# Reading an antibody interface with a HigA family antidote protein

The target is a bacterial addiction module antidote protein of the HigA family: MVKKRIPPVHPGVYLKELLDELALSQYRLAKDIGVSAMRVNYVVNGKRPVTAELALRLGRYFGQNPRYWLNIQSRYDMDTVEDTLSDQVARQIRPLAVAVAAIA

The starting binder is an antibody Fv: VH: EVQLVESGAEVKKPGSSVKVSCKASGYTFLFRPLHWVRQAPGQGLEWMGGIDPLEDETYYAQKFQGRVTITADESTSTAYMELSSLRSEDTAVYYCAREGIINGYYFSVWGQGTTVTVSS VL: QSALTQPASVSGSLGQSVTISCTGTSSDVGYGNSVSWYQQHPGKAPNLMIYETNRASGVSNRFSGSKSGNTASLTISGLQAEDEADYYCSSSISGNEWVFGGGTKLTVL

Folding the sequences together gives this model.
């Protein structure tokens, strides 16, 4: 059976939903936060990540905690890697054989 | 367009549990925390707790700690609230509500409410 | 977070203005916690009216919110019959903990 998981969701989806709810253009956002319209477009279309610097600009502009943008990006990155590399990583890497409780 | 649709009314006996569902549509479920707020007959609104599906984190009002469990299923865009050890004082309308996205903390969208009646 | 204090009821005549207060403490409202206002008609779910000083989408400009010291205020100008409802304030600092005021019944005379 195929497992029931949602596909990885890029932070650009969140940005697009936010722009649509606010009736705010990509051009106006780019101008107001001081980045190129191309950069905003690439993020919206899932072609570039939200970096910490962009998260800070977006968080300041929208009155949000900037870390929320990074949390979305981090979730997307992990979901993507797990979908594409999880089996390979499990085959190639064995867990460390150490009694972890003895270290604590 | 954005909707929160809750499960149907429930009648329960004291000491039992109730589980209310809240199905979200019109937005990406992962991106917005979802909360439960109740209202006893003739009384005000009372926050019970919430869940951030992005981080899989839950928060509970101290009054309900130990009796309420909030979960979410991302694949069905559905949140759940289970209240155990029911008493007559738990008779109320139970709302789910979604956080807003800009300029602070607030509940932008509300479900229609689920009436839970606890009687012997 | 402490309870938020609202008057139990307020009233005003058609066309007049009314202000509903929501008083917290220096460690919540006075500290700068996010304050929001909800309207509830009988038998209906609450509806967001104001978050901080911003009107929610579709809310008439007759509704406005303000904060000063430990008190947030909702002002409704040009009172209309449909404004008769219960009004609640809410406060939160981080989204992890929320408190509602006790509610205010607005009667339009």
């Amino acid at each position: 059976m195929v497992k029931k998981r949602i596909p990885p969701v890029h932070p650009g989806v969140y940005l697009k939903e936010l722009l649509d709810e606010l009736a705010l253009s990509q051009y106006r956002l780019a101008k107001d936060i001081g980045v190129s319209a191309m950069r905003v477009n690439y993020v919206v279309n899932g072609k570039r990540p939200v970096t910490a610097e962009l998260a800070l600009r977006l968080g300041r502009y929208f009155g949000q905690n900037p870390r929320y943008w990074l949390n979305i990006q981090s979730r997307y990155d992990m979901d993507t890697v797990e979908d594409t590399l999880s089996d390979q990583v499990a085959r190639q890497i064995r867990p460390l054989a150490v009694a972890v409780a003895a270290i604590a | 367009e954005v909707q929160l649709v809750e499960s149907g009314a429930e009648v329960k006996k004291p000491g039992s549990s109730v589980k209310v569902s809240c199905k979200a549509s019109g937005y990406t479920f992962l991106f917005r925390p979802l909360h439960w707020v109740r209202q006893a007959p003739g009384q005000g609104l009372e926050w019970m707790g919430g869940i951030d599906p992005l981080e899989d984190e839950t928060y509970y009002a101290q009054k309900f700690q130990g009796r309420v469990t909030i979960t979410a299923d991302e694949s069905t865009s559905t949140a759940y609230m289970e209240l155990s050890s029911l008493r007559s004082e738990d008779t109320a309308v139970y709302y789910c509500a979604r956080e807003g996205i800009i300029n602070g903390y607030y509940f932008s969208v509300w479900g229609q409410g689920t009436t839970v009646t606890v009687s012997s | 977070q402490s309870a938020l204090t609202q008057p139990a009821s307020v009233s005003g005549s058609l066309g007049q203005s009314v202000t509903i207060s929501c008083t917290g403490t220096s460690s919540d409202v006075g500290y700068g916690n996010s304050v929001s206002w909800y309207q509830q008609h009988p038998g209906k779910a609450p509806n967001l009216m104001i978050y901080e000083t911003n009107r929610a989408s579709g809310v008439s400009n007759r509704f406005s919110g303000s904060k000063s010291g430990n008190t947030a205020s909702l002002t409704i100008s040009g009172l209309q019959a449909e404004d008769e409802a219960d009004y609640y304030c809410s406060s939160s600092i981080s989204g992890n903990e929320w408190v509602f005021g006790g509610g205010t019944k607005l009667t339009v005379l």

All structures and binding outcomes here come from computation rather than experiment. Numbering is sequential along each chain. Binder residues carry a chain label, and unlabelled residues belong to the target.

The starting contacts come from VH, with none from VL. In CDR-H1, VH Phe31 sits among Val9, Val13, Tyr14 and Ile72, while CDR-H2 lies against the helix spanning Tyr68 to Arg75. CDR-H3 reaches Leu18, Glu21, Leu22 and the stretch from Phe62 to Gln64. Each variant is built on the baseline, the best design so far, and compared with it.

## CDR-H1 and its neighbouring loops

In this binder, tryptophan in place of VH Phe31 together with serine in place of VH Asn103 sharply reduces predicted binding. Tryptophan keeps the old ring's contacts and adds His10. In CDR-H3, serine loses the backbone hydrogen bonds to Phe62 and Gly63. This pair alone cannot show which substitution does the damage.

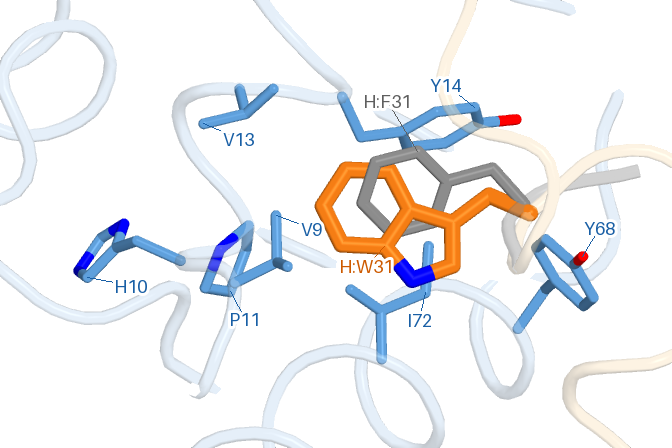
Tryptophan (orange) in place of VH Phe31 (gray), with target residues including Val9, His10, Tyr14 and Ile72 in blue. Only one of the repeated predictions is pictured each time, with dashes for its possible hydrogen bonds; the description keeps to bonds found in a majority of the models.

The variant with isoleucine in place of VH Leu30 and phenylalanine in place of VH Gly100 shows a gain in computed affinity. Isoleucine keeps the contact with Arg75 and also reaches Ile6. Phenylalanine grazes Glu21 and Leu22, where glycine has no lasting contact. The added nonpolar surface may outweigh a lost backbone hydrogen bond from VH Ile101 to Gln64. Both substitutions enter the baseline.

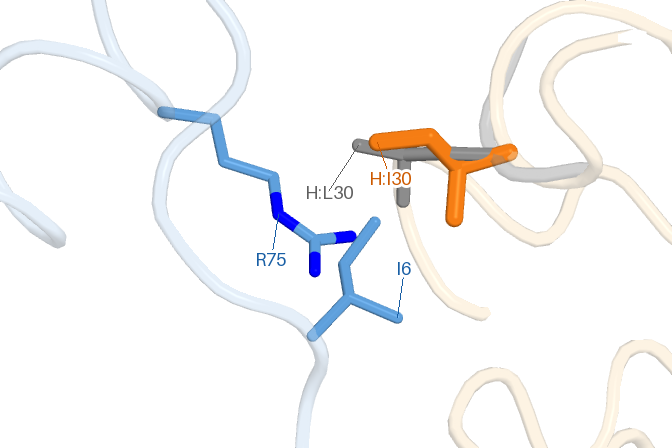
Isoleucine in place of VH Leu30, with target Ile6 and Arg75.

Checked computationally, aspartate in place of VH Ile30 with phenylalanine in place of VH Leu54 looks like a downgrade. Aspartate, a poor partner for a hydrocarbon side chain, gives up Ile6 and only brushes Arg75. The new CDR-H2 ring keeps leucine's partners except Tyr68, which also loses its backbone hydrogen bond with VH Phe31. New contacts from VH Ile102 apparently do not compensate, and the baseline stands.

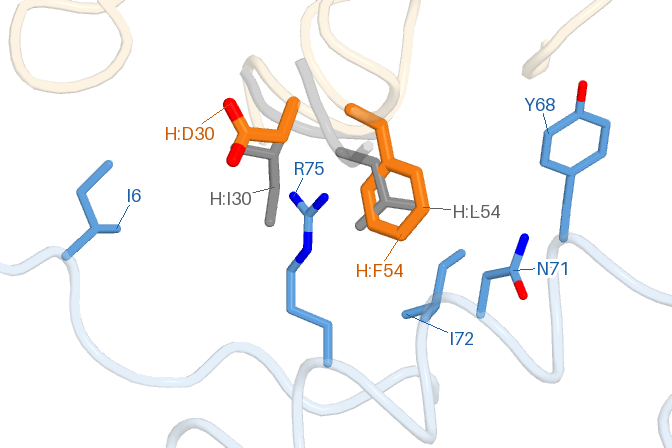
Phenylalanine in place of VH Leu54 and aspartate in place of VH Ile30, with target Ile6, Tyr68 and Arg75.

The predicted outcome of methionine in place of VH Phe31 is a large loss of binding. The flexible chain still meets Tyr14 and Ile72 but misses Val9 and Val13, suggesting that it fills this hydrophobic patch less well than a flat ring. VH Ile30 and framework VH Glu74 also stop packing against Ile6. Phenylalanine stays.

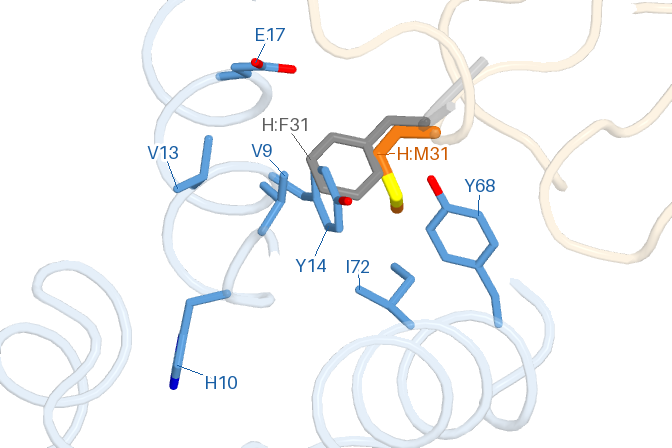
Methionine in place of VH Phe31, with target Val9, Val13, Tyr14 and Ile72.

Lysine in place of VH Thr28 leads to a steep fall in predicted affinity. Threonine hydrogen bonds to Glu17 through both its backbone and its hydroxyl, and lysine keeps only the backbone bond. Lysine does reach Val9 and Val13, and VH Arg32 gains a salt bridge to Glu17, but VH Ile30 loses Ile6. A well-placed hydroxyl seems more useful here than a long, positive side chain, so threonine is retained.

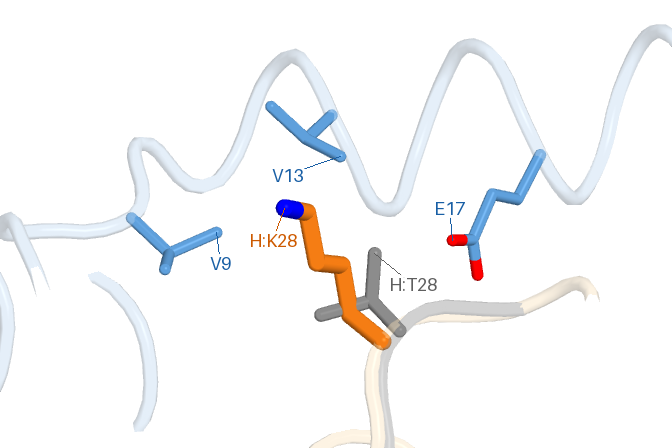
Lysine in place of VH Thr28, with target Val9, Val13 and Glu17.

## CDR-H3 and the end of CDR-H1

Arginine in place of VH Asn103 boosts modelled binding and joins the baseline. Both residues make the same backbone-to-backbone hydrogen bond with Phe62, so the contacts do not explain the gain.

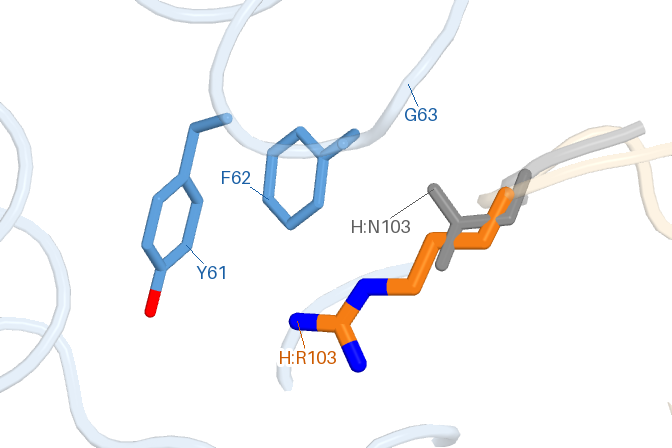
Arginine in place of VH Asn103, with target Tyr61, Phe62 and Gly63.

Assessed against the target, glycine in place of VH Phe100 with proline in place of VH Arg103 leaves predicted affinity about the same. Glycine removes a ring that by now rests on Leu18, Glu21 and Leu22. Proline, which has no backbone NH, loses the bond to Phe62. VH Ile101 picks up Leu18, but that hardly explains why the losses cost so little. The baseline is unchanged.

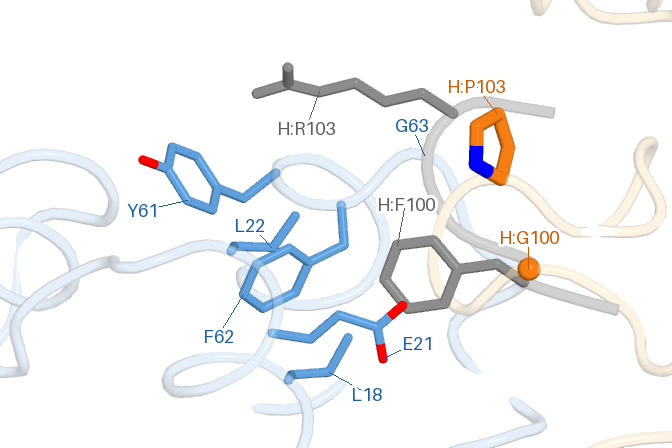
Proline in place of VH Arg103 and glycine in place of VH Phe100, with target Leu18, Glu21, Leu22 and Phe62.

Modelled on its own, tryptophan in place of VH Phe31 looks like a major downgrade and is dropped. The larger ring keeps Val9, Tyr14 and Ile72 but loses Val13, while framework VH Ser75 gains contact with Lys4. Taken with the methionine result, this suggests that the patch selects for shape as well as hydrophobicity. Tryptophan could therefore account for much of the first variant's loss.

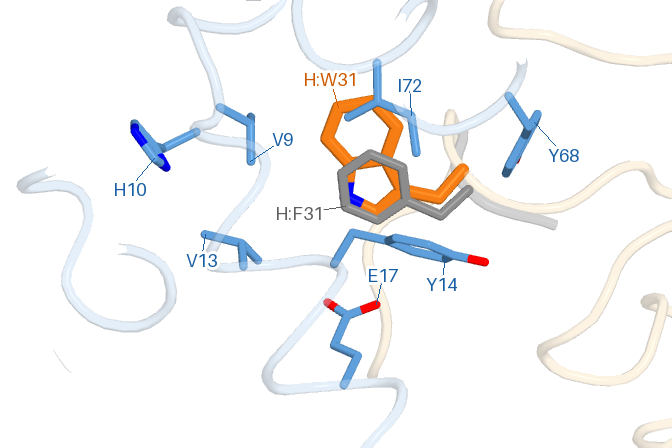
Tryptophan in place of VH Phe31, with target Val9, Val13, Tyr14 and Ile72.

For histidine in place of VH Arg32 plus glutamine in place of VH Ile101, the computed outcome is improved binding. Histidine gives up salt bridges to Glu17 and Glu21 and packing against Tyr14, and only skims Tyr14 and Tyr68. Glutamine trades packing against Tyr68 for light contact with Gly63, Gln64 and Tyr68, and VH Phe100 loses Leu22. These thinner contacts leave the gain unexplained, although salt bridges can cost as much in lost hydration as they return. Both substitutions are carried forward.

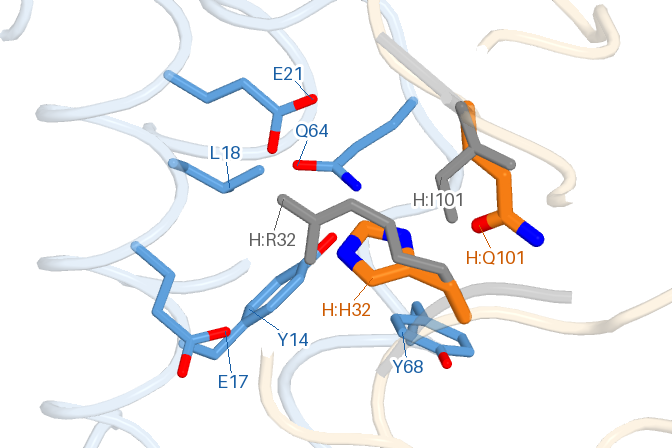
Histidine in place of VH Arg32 and glutamine in place of VH Ile101, with target Tyr14, Glu17, Glu21, Gln64 and Tyr68.

## The middle of CDR-H3

Serine in place of VH Gln101 brings a large predicted affinity loss. Where glutamine makes only light contact, serine hydrogen bonds to Tyr14 and Glu21 and lies against Leu18. Its loop neighbours gain contacts too. However, VH Leu54 loses Asn71 and both its packing and its backbone bond with Arg75. The local gains may come at the expense of CDR-H2, and glutamine stays.

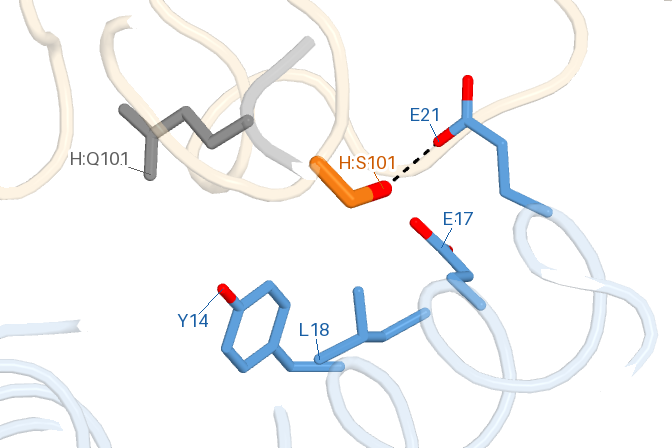
Serine in place of VH Gln101, with the old binder overlaid on the new pose and target Tyr14, Leu18 and Glu21.

In the same baseline, glycine in place of VH Gln101 reduces expected binding and is not kept. Glycine forms a backbone hydrogen bond to Tyr14, and gains elsewhere include a bond from VH His32 to Glu17. Yet VH Ile30 loses Arg75, VH Phe31 loses its bond to Tyr68, and VH Leu54 loses Asn71. Both small replacements seem to loosen the hold on the same target helix.

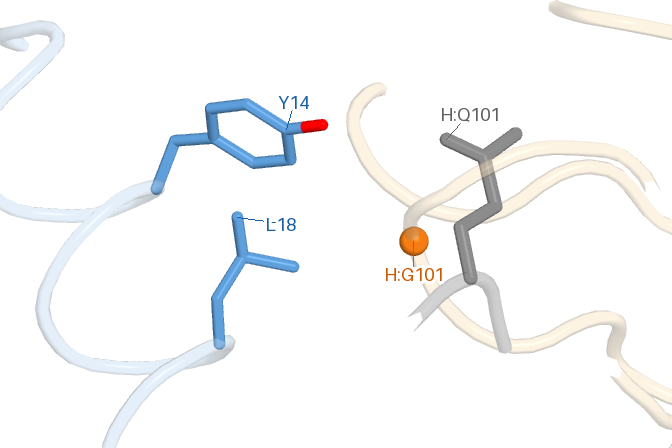
Glycine in place of VH Gln101, with the old binder overlaid on the new pose and target Tyr14 and Leu18.

## Charged and polar contacts across the VH loops

The variant with glutamate in place of VH Asp56 and aspartate in place of VH Phe100 shows a large loss in computed affinity. In CDR-H2, glutamate keeps the negative charge but loses the salt bridge to Lys3. In CDR-H3, aspartate replaces packing against Leu18 and Glu21 with a like charge beside Glu21. VH Ile30 also loses Ile6. Either substitution could be costly, and neither is adopted.

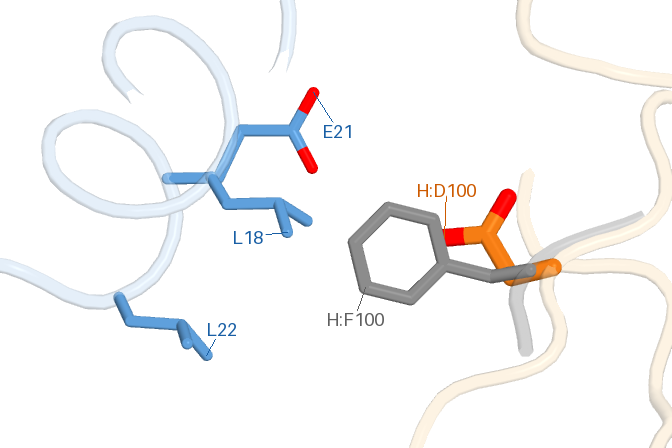
Aspartate in place of VH Phe100, with target Leu18, Glu21 and Leu22.

Checked in the model, glycine in place of VH Arg98 with histidine in place of VH Arg103 looks like a severe downgrade. Glycine removes the salt bridge to Glu21, and histidine meets Gly34 instead of bonding to Phe62 and Gly63. The whole binder sits differently on the target, so these may be effects of the move as well as causes. Both arginines remain.

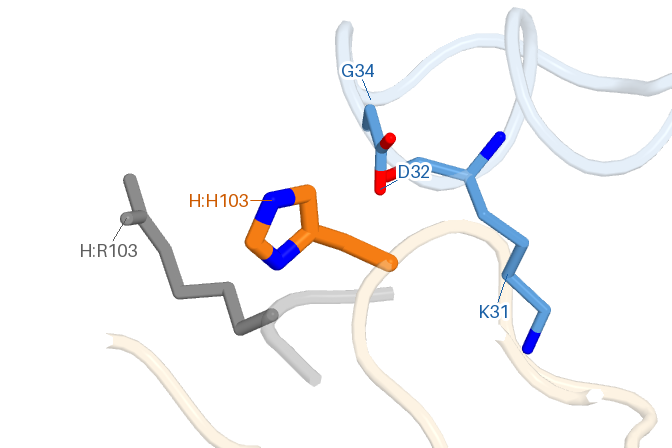
Histidine in place of VH Arg103, with the old binder overlaid on the new pose and target Lys31, Asp32 and Gly34.

The predicted result of tyrosine in place of VH Phe31 with asparagine in place of VH Asp56 is weaker binding. Tyrosine adds a hydrogen bond to the Val9 backbone but loses Val13, while neutral asparagine loses the salt bridge to Lys3. Nearby CDR-H1 residues gain packing, but VH Leu54 loses its bond to Arg75 and VH Glu74 its packing against Ile6. The two substitutions' effects cannot be separated, and the baseline holds.

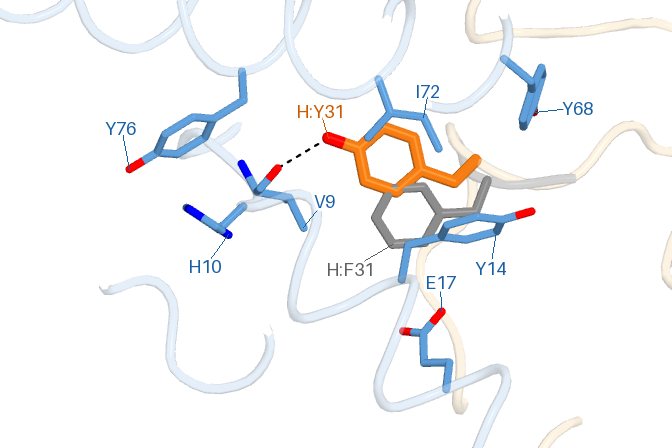
Tyrosine in place of VH Phe31, with target Val9, Tyr14, Tyr68 and Ile72.

Glutamate in place of VH Phe100 gives a drop in predicted affinity. Like aspartate, it gives up the ring's packing against Leu18 and Glu21 and puts a carboxylate near Glu21. Repulsion is a plausible cause, since the earlier variant with glycine here loses the ring at no clear cost, albeit alongside another substitution. New packing by VH Gln101 and VH Ile102 does not rescue the variant, which is discarded.

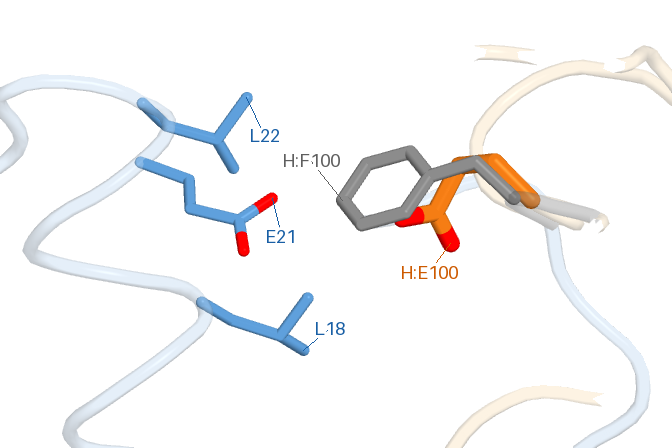
Glutamate in place of VH Phe100, with target Leu18, Glu21 and Leu22.

Serine in place of VH Thr28 with glutamate in place of VH Tyr105 reduces modelled binding. Serine preserves both hydrogen bonds to Glu17, glutamate in CDR-H3 loses only a glancing contact with Asn65, and VH Ile30 gains Val9. The contacts offer no clear reason for the loss, and neither substitution is kept.

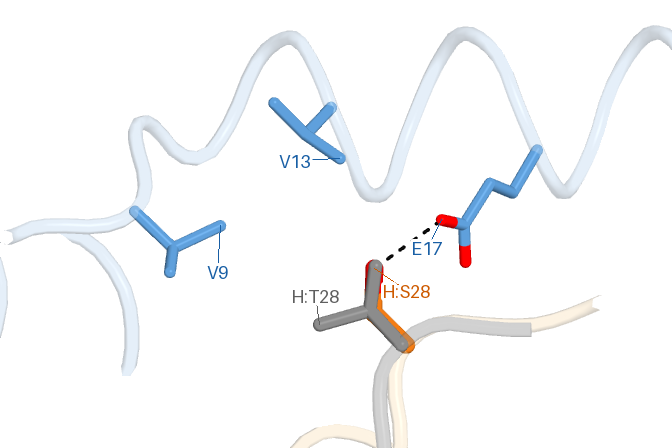
Serine in place of VH Thr28, with target Val9, Val13 and Glu17.

## The whole interface

The best design overall is: VH: EVQLVESGAEVKKPGSSVKVSCKASGYTFIFHPLHWVRQAPGQGLEWMGGIDPLEDETYYAQKFQGRVTITADESTSTAYMELSSLRSEDTAVYYCAREFQIRGYYFSVWGQGTTVTVSS VL: QSALTQPASVSGSLGQSVTISCTGTSSDVGYGNSVSWYQQHPGKAPNLMIYETNRASGVSNRFSGSKSGNTASLTISGLQAEDEADYYCSSSISGNEWVFGGGTKLTVL

It differs from the start by VH Ile30, VH His32, VH Phe100, VH Gln101 and VH Arg103, with VL unchanged. It is predicted to bind far better than the starting Fv, and its interface is modelled with confidence.

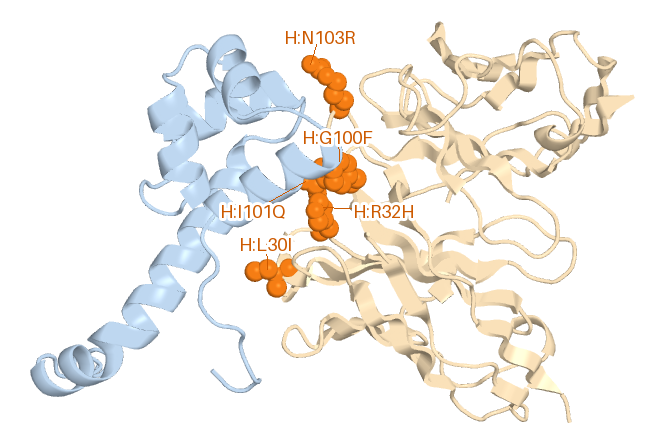
The final complex, with the target pale blue, the binder pale orange and side chains that differ from the start as orange spheres.

The predictions favor closely fitted hydrophobic side chains. The clearest case is VH Phe31, set among Val9, Val13, Tyr14 and Ile72, where every replacement tried is part of a poorer design. Aliphatic VH Ile30 and VH Leu54 cover Ile6 and the helix from Tyr68 to Arg75, while VH Phe100 and VH Ile102 meet at Leu18.

Around this core, the favored design offers Glu17 the hydroxyl of VH Thr28, and it pairs VH Arg98 with Glu21, VH Asp56 with Lys3 and VH Glu74 with Arg75, though no variant isolates these salt bridges. Arginine is preferred to asparagine at VH position 103, where the backbone bonds to Phe62 and Gly63. VH His32 and VH Gln101 are favored as a pair despite their light contacts.

The predictions argue against tryptophan or methionine at VH position 31, lysine at VH position 28, an acid at VH position 100, and serine or glycine at VH position 101, where new local bonds come with lost contacts along the Arg75 helix.